Interviewer: How does a helical minibinder grip a site made mostly of loops, rich in proline and glycine, with few large side chains to hold? That is the problem posed by this kinase inhibitor from the Parcubacteria group.

The target sequence is: MKITSPSFENNGSIPPKFTCDGEGINPQLALEGVPKDTLSLALIAHDPDAPGPGGFTHWIIFNMSPALKEIRENSKPPSGTEGTNSGGKIGWTSPCPPSGIHHYHFTLYALDEVLKFNSSAKKTDIEKAIAGHIIEQTELVGLCQRQ

The starting binder is: SNMTPEEQLEDIARKMRATDRNLKQIKREIDRAKRQLRRAKRDGDKKAAARAQKKLEYIEILYKHNSEAYRALEAEGARRFGAEKVRKAVMSQ

Designer: Such loops offer proline rings for nonpolar contact and exposed backbone for hydrogen bonds, and the binder faces them with its first two helices. All structures and binding effects here come from computed models, not measurements.

Interviewer: Call the best design so far the parent. What do you expect from changing the binder's E to Q at position 29, K to M at 55 and L to E at 62?

Designer: Much weaker predicted binding, so the start remains the parent. There, binder E29 touches target P98, K55 meets target C96 and R146, and L62 sits among target P51, F56 and P98. The variant cannot be placed reliably. Burying a charge at 62 is a plausible cause, though no replacement is isolated.

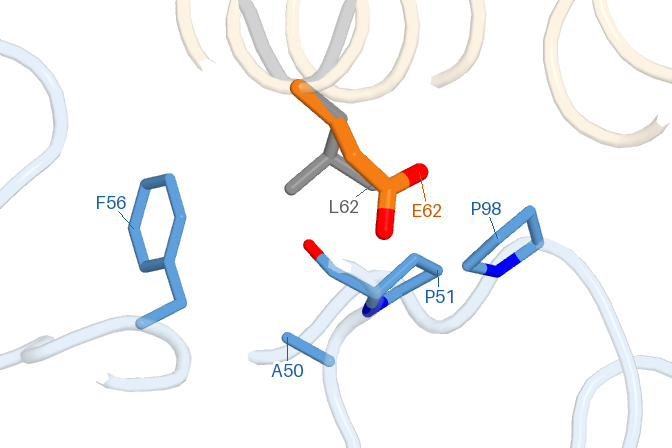
L to E at position 62, overlaid on the parent's pose, with the old side chain gray, the new orange, and target A50, P51, F56 and P98 blue. These views use one predicted model apiece and draw its polar contacts as dashes; the description keeps to bonds found in a majority of the models.

Interviewer: If A to K at position 18 and E to D at 57 were the only differences, would binding stay the same?

Designer: No, it is predicted to rise greatly, and this becomes the parent. Neither position touches the target steadily, before or after. Binder K55 no longer sits near the like charge of target R146, which may help, but the contacts leave so large a gain mostly unexplained.

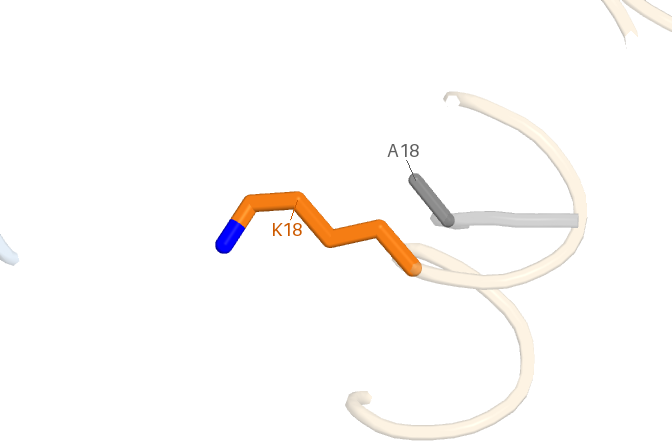
A to K at position 18, with no target residue near enough to draw.

Interviewer: Does R to M at position 32 strengthen the hold?

Designer: No, modelled binding weakens, and the parent stays. Binder R32 lies against target R146 despite their shared charge, while methionine finds no lasting partner. That contact may be worth more than the repulsion costs.

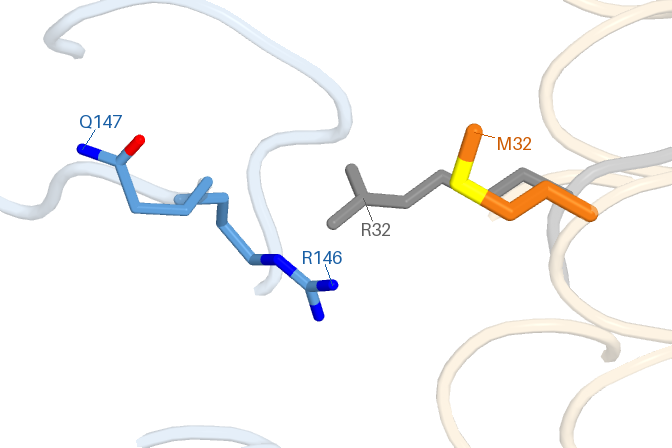
R to M at position 32, beside target R146 and Q147.

Interviewer: What would you expect from Q to M at position 25, K to R at 54 and I to A at 61?

Designer: Probably no real change in predicted binding, so none is kept. Position 25 trades a glancing touch on target S99 for contact with P98. Arginine retains the hydrogen bond to target G22's backbone and adds contact with E23, while alanine only grazes target F56 and G87, the latter being isoleucine's partner. Small gains and losses may cancel.

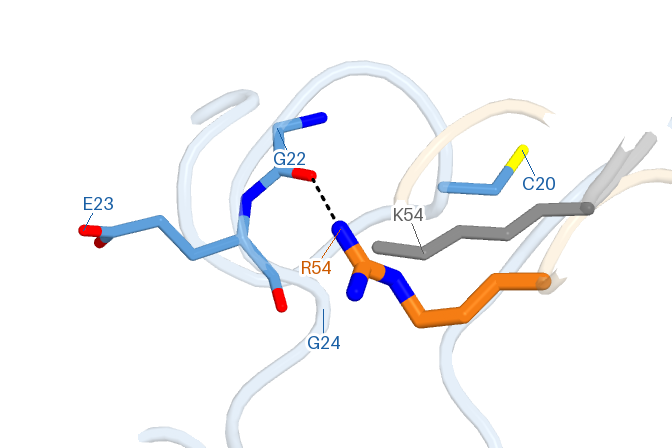
K to R at position 54, near target C20, G22, E23 and G24.

Interviewer: With only I to F at position 59, would binding remain the same?

Designer: No, computed binding increases, and the replacement is carried forward. Isoleucine on this second helix reaches only target P98, whereas phenylalanine spans C96, P98 and R146. The broad ring probably covers this loop more fully.

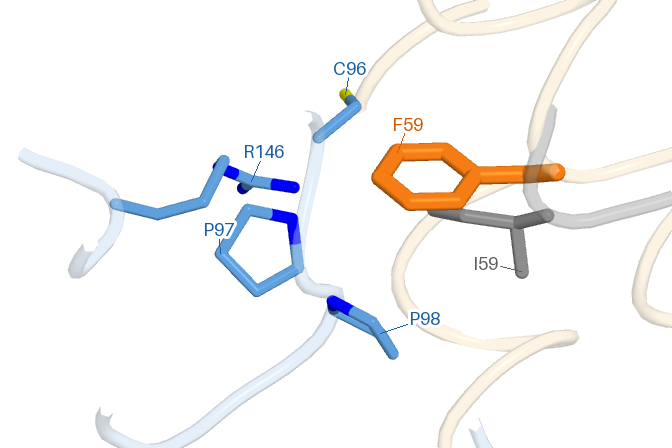
I to F at position 59, with target C96, P97, P98 and R146.

Interviewer: Does I to A at position 61 alone tighten the grip?

Designer: No, predicted binding stays roughly level, and the parent is unchanged. Either side chain rests on target G87, so isoleucine's bulk seems dispensable.

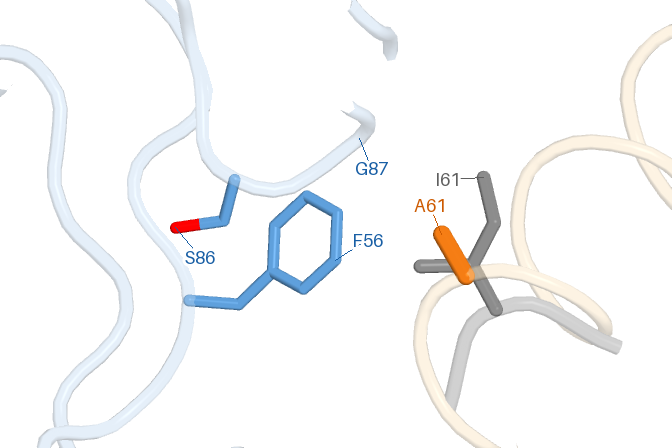
I to A at position 61, facing target F56, S86 and G87.

Interviewer: What should R to L at position 51 and N to D at 66 do, if anything?

Designer: Weaken binding severely, the prediction says, so both are dropped. In the parent, R51 leans on target D21 and G22, and N66 hydrogen-bonds to the backbone of target P51 and G52. No dependable pose emerges for the variant. Aspartate cannot donate a hydrogen bond as asparagine does, which may matter, though a positive charge near target D21 disappears too.

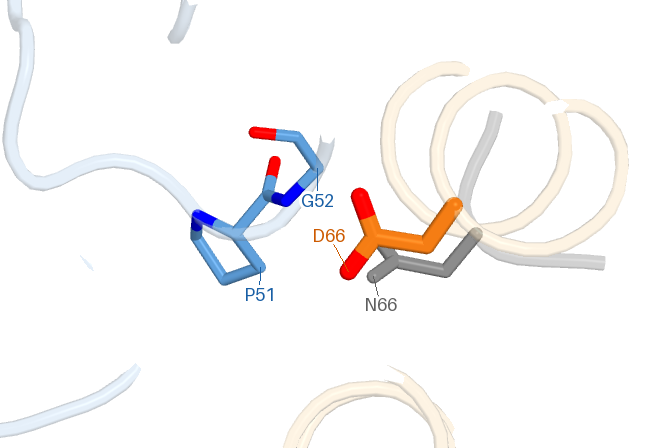
N to D at position 66, beside target P51 and G52.

Interviewer: Would binding be unchanged with I to V at position 26, K to G at 55 and L to Y at 62?

Designer: No, it is predicted to fall steeply, and the parent stands. Binder I26 and L62 both contact target P51, and binder K55 forms a salt bridge with target D21. The variant's placement is uncertain. Glycine removes that charge and could loosen the helix, while tyrosine may crowd the leucine's space.

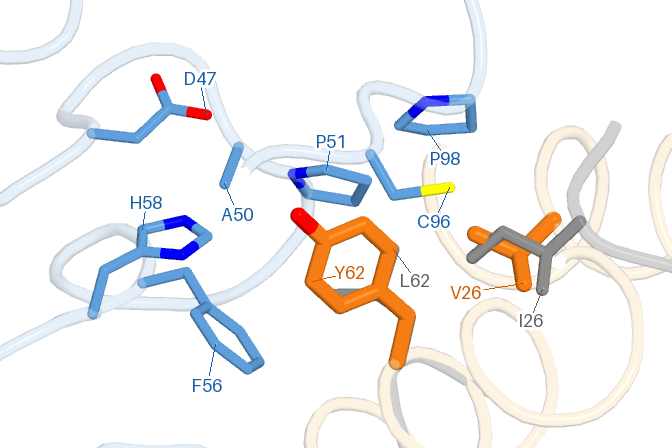
L to Y at position 62 and I to V at 26, among target D47, A50, P51, F56, H58, C96 and P98.

Interviewer: Do N to M at position 22 and I to Y at 61 strengthen binding?

Designer: No, it weakens in the model, so neither stays. Position 22 adds target P98 to its contact with P51, and position 61 moves from target G87 to F56 and S86. Meanwhile binder E29 leaves target P98 and binder R51 leaves target G22, suggesting that the larger side chains shift the fit.

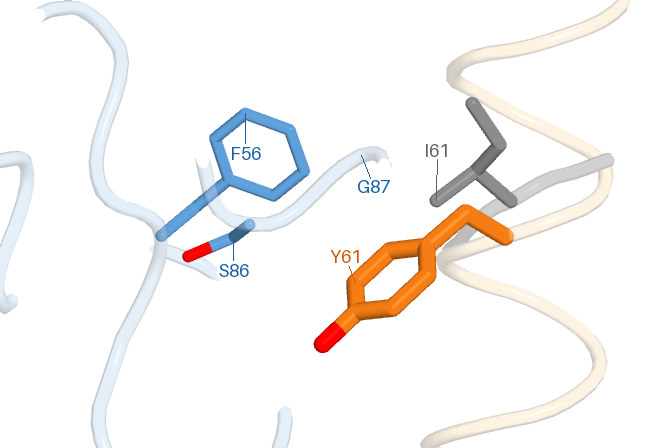
I to Y at position 61, with target F56, S86 and G87.

Interviewer: What do you expect of E to H at position 29, K to R at 54 and I to A at 61?

Designer: Stronger predicted binding, and all three enter the parent. Histidine gives up glutamate's salt bridge with target R146 but stays against P98 and hydrogen-bonds to its backbone. Arginine bonds to the backbone of target G22 and E23, where lysine reaches only E23. Alanine touches target F56 as well as G87, and binder D57 gains a salt bridge with target K89. Since the replacements at 54 and 61 appear in earlier neutral trials, histidine is a tempting explanation, but it is not tested alone.

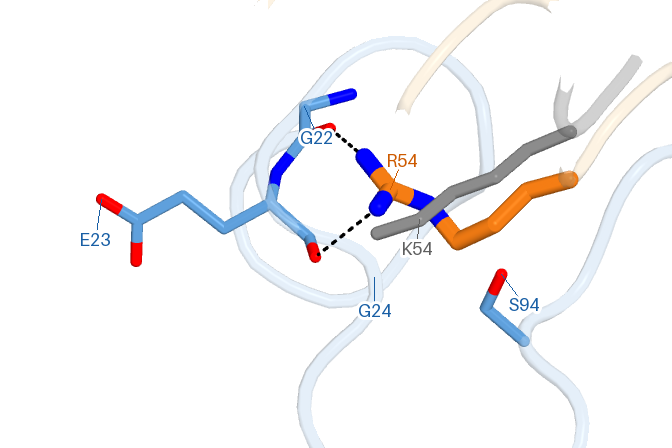
K to R at position 54, near target G22, E23, G24 and S94.

Interviewer: If A to G at position 83 were the sole difference, would binding hold steady?

Designer: Yes, computed binding is about the same, and the parent keeps alanine. This position is on the third helix, and neither residue has a lasting target contact.

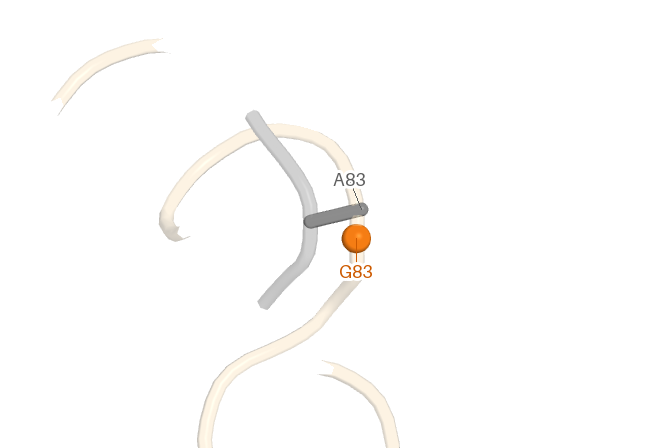
A to G at position 83, with no target residue within drawing range.

Interviewer: Does N to H at position 66 improve the hold?

Designer: No, predicted binding is far weaker, so asparagine stays. Its amide bonds to the backbone of target P51, while the histidine variant has no trustworthy pose. Histidine can also donate a hydrogen bond, so size and geometry probably matter here.

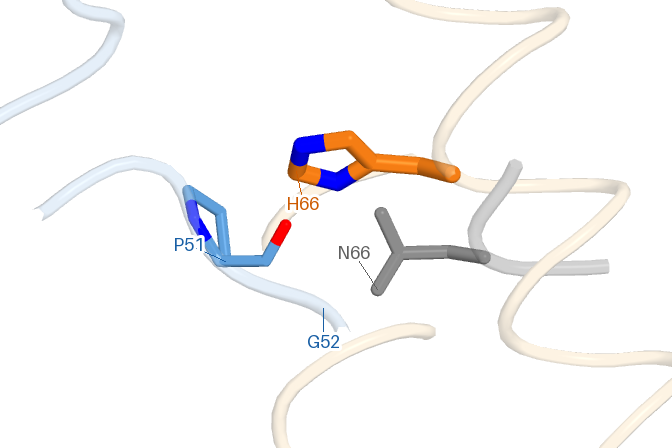
N to H at position 66, next to target P51 and G52.

Interviewer: What would Y to M at position 58 do?

Designer: Probably weaken binding, by the prediction, so tyrosine remains. Both residues contact target F56, H58 and C96, but a flat ring may suit those aromatic neighbours better than a flexible chain. Binder H65 also switches its backbone hydrogen bond from target S86 to P53.

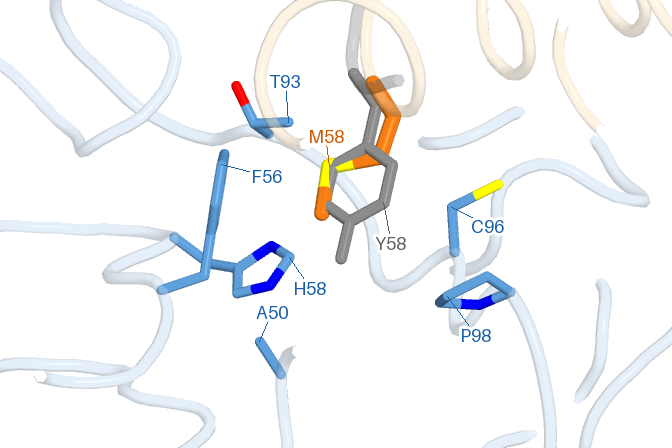
Y to M at position 58, amid target A50, F56, H58, T93, C96 and P98.

Interviewer: Would binding stay the same with just D to P at position 57?

Designer: No, modelled binding drops sharply, and the parent is retained. The salt bridge to target K89 goes, as do binder K55's bridge to target D21 and binder R54's bond to target E23. Proline probably distorts the second helix, spreading the damage to its neighbours.

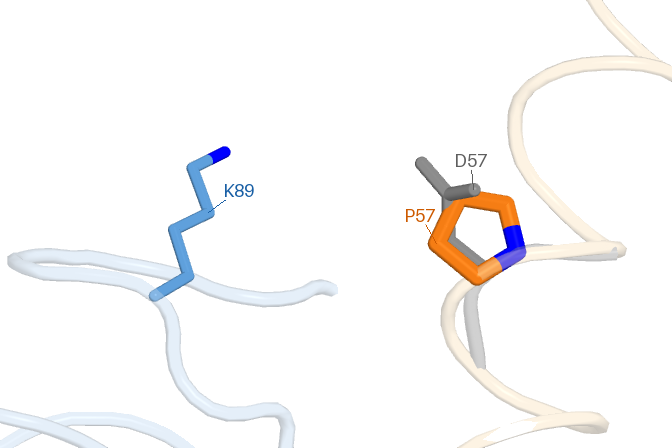
D to P at position 57, opposite target K89.

Interviewer: Do F to W at position 59 and L to Y at 62 strengthen the grip?

Designer: No, the expected grip is much weaker, and both are discarded. In the parent, F59 covers target C96 and P98, and L62 touches target P51 and P98. The variant has no convincing placement, perhaps because two enlarged side chains overfill the space. Their separate effects are unknown.

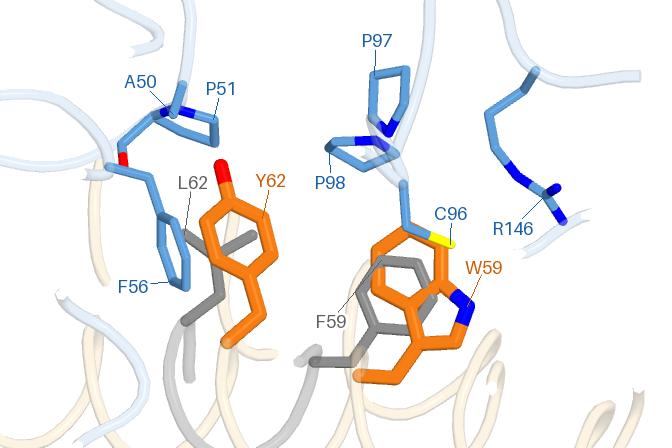
L to Y at position 62 and F to W at 59, with target A50, P51, F56, C96, P97, P98 and R146.

Interviewer: What do you anticipate from H to Y at position 29 and A to V at 69?

Designer: Weaker computed binding, so the parent stays. Tyrosine keeps the bond to target P98, and valine, like alanine, touches target P53, so the direct contacts do not explain it. Binder H65 again moves its bond from target S86 to P53, possibly reflecting a poorer seating.

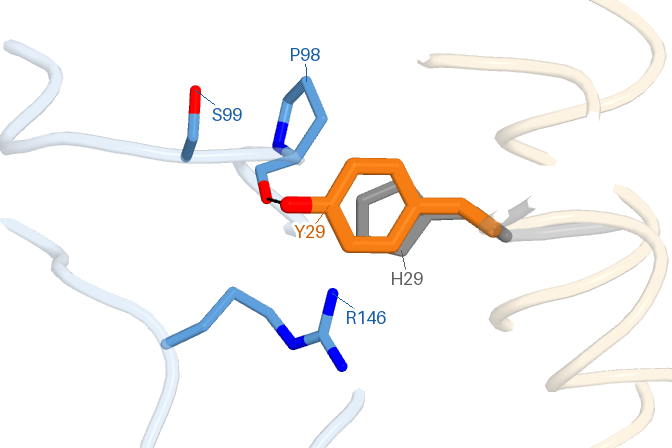
H to Y at position 29, near target P98, S99 and R146.

Interviewer: If R to M at position 54 and D to N at 57 were the only differences, would binding be the same?

Designer: Yes, about the same in the prediction, and neither is adopted. Methionine lies against target C20 and G24 without arginine's backbone bonds, and asparagine loses the bridge to target K89. Those polar links seem replaceable, which supports blaming proline's effect on helix shape.

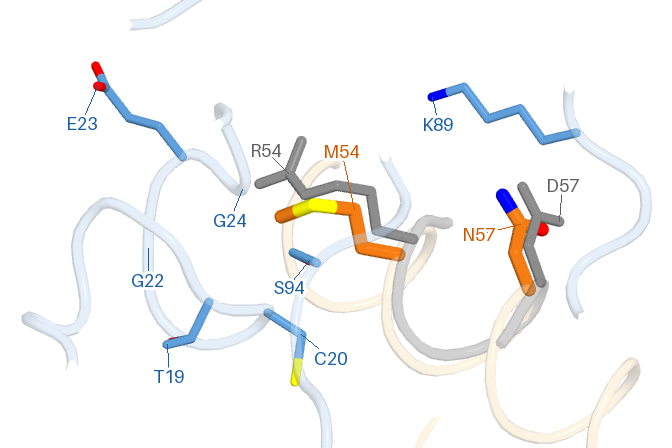
R to M at position 54 and D to N at 57, with target T19, C20, G22, E23, G24, K89 and S94.

Interviewer: Do R to L at position 54 and N to D at 66 make binding stronger?

Designer: No, it is predicted to be far weaker, leaving the parent in place. Leucine touches only target C20, giving up G22, E23 and G24. Aspartate merely brushes target P51 and G52, without asparagine's hydrogen bond. With methionine tolerated at 54, suspicion falls on position 66, where a negative charge may repel backbone carbonyls.

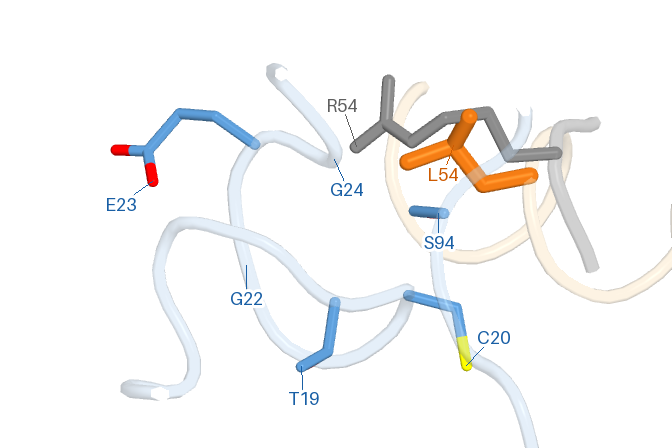
R to L at position 54, beside target T19, C20, G22, E23, G24 and S94.

Interviewer: What would you expect from Q to M at position 25, F to H at 59 and H to K at 65?

Designer: A large loss of predicted binding, so none is kept. The parent's Q25 bonds to target S99, its F59 covers target C96 and P98, and its H65 engages target F56 and S86. The variant sits differently, with none of these positions in steady contact. More polar residues at 59 and 65 may suit this surface poorly, but the effects cannot be separated.

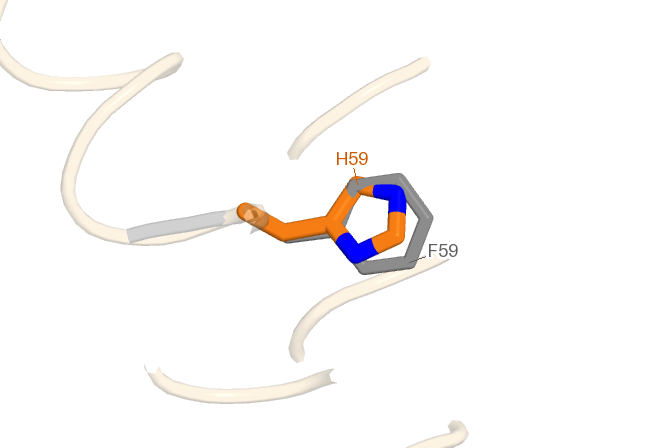
F to H at position 59, with the parent overlaid on the new pose and no target residue close enough to draw.

Interviewer: Which design is best overall?

Designer: The one carrying A to K at position 18, E to H at 29, K to R at 54, E to D at 57, I to F at 59 and I to A at 61. It is predicted to bind far better than the start, through a confidently modelled interface.

Its sequence is: SNMTPEEQLEDIARKMRKTDRNLKQIKRHIDRAKRQLRRAKRDGDKKAAARAQRKLDYFEALYKHNSEAYRALEAEGARRFGAEKVRKAVMSQ

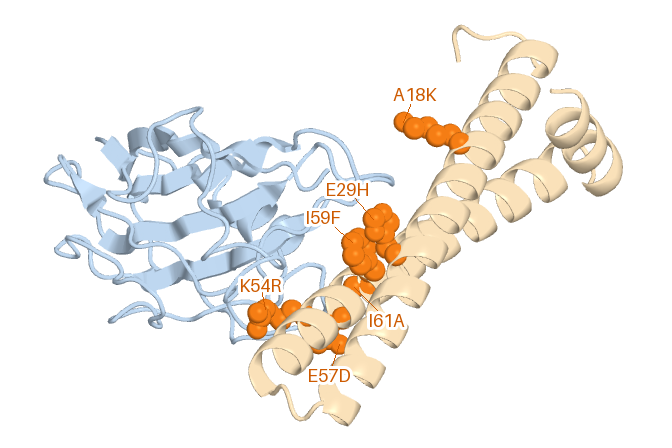
The final complex, with the target pale blue, the binder pale orange and side chains that differ from the start as orange spheres.

Interviewer: What does this target want from a binder?

Designer: The predictions favor an intact second helix with a closely fitted nonpolar centre: tyrosine at 58 against target F56, H58 and C96, phenylalanine at 59 over target C96 and P98, and probably leucine at 62 between target P51 and P98. Around it, they favor hydrogen bonds to the target's backbone, most clearly from binder N66, with less direct evidence for binder H29 and H65. Binder K55 pairs with target D21, and binder position 32 does better with arginine than methionine. Binder K18 and D57 are favored together, for unclear reasons.

There is latitude at binder positions 54 and 57, and alanine suffices at 61. The predictions argue against proline in the contact helix, losing the ring at 58, or putting histidine or aspartate at 66. From combined replacements only, they also discourage charge or extra bulk at 62.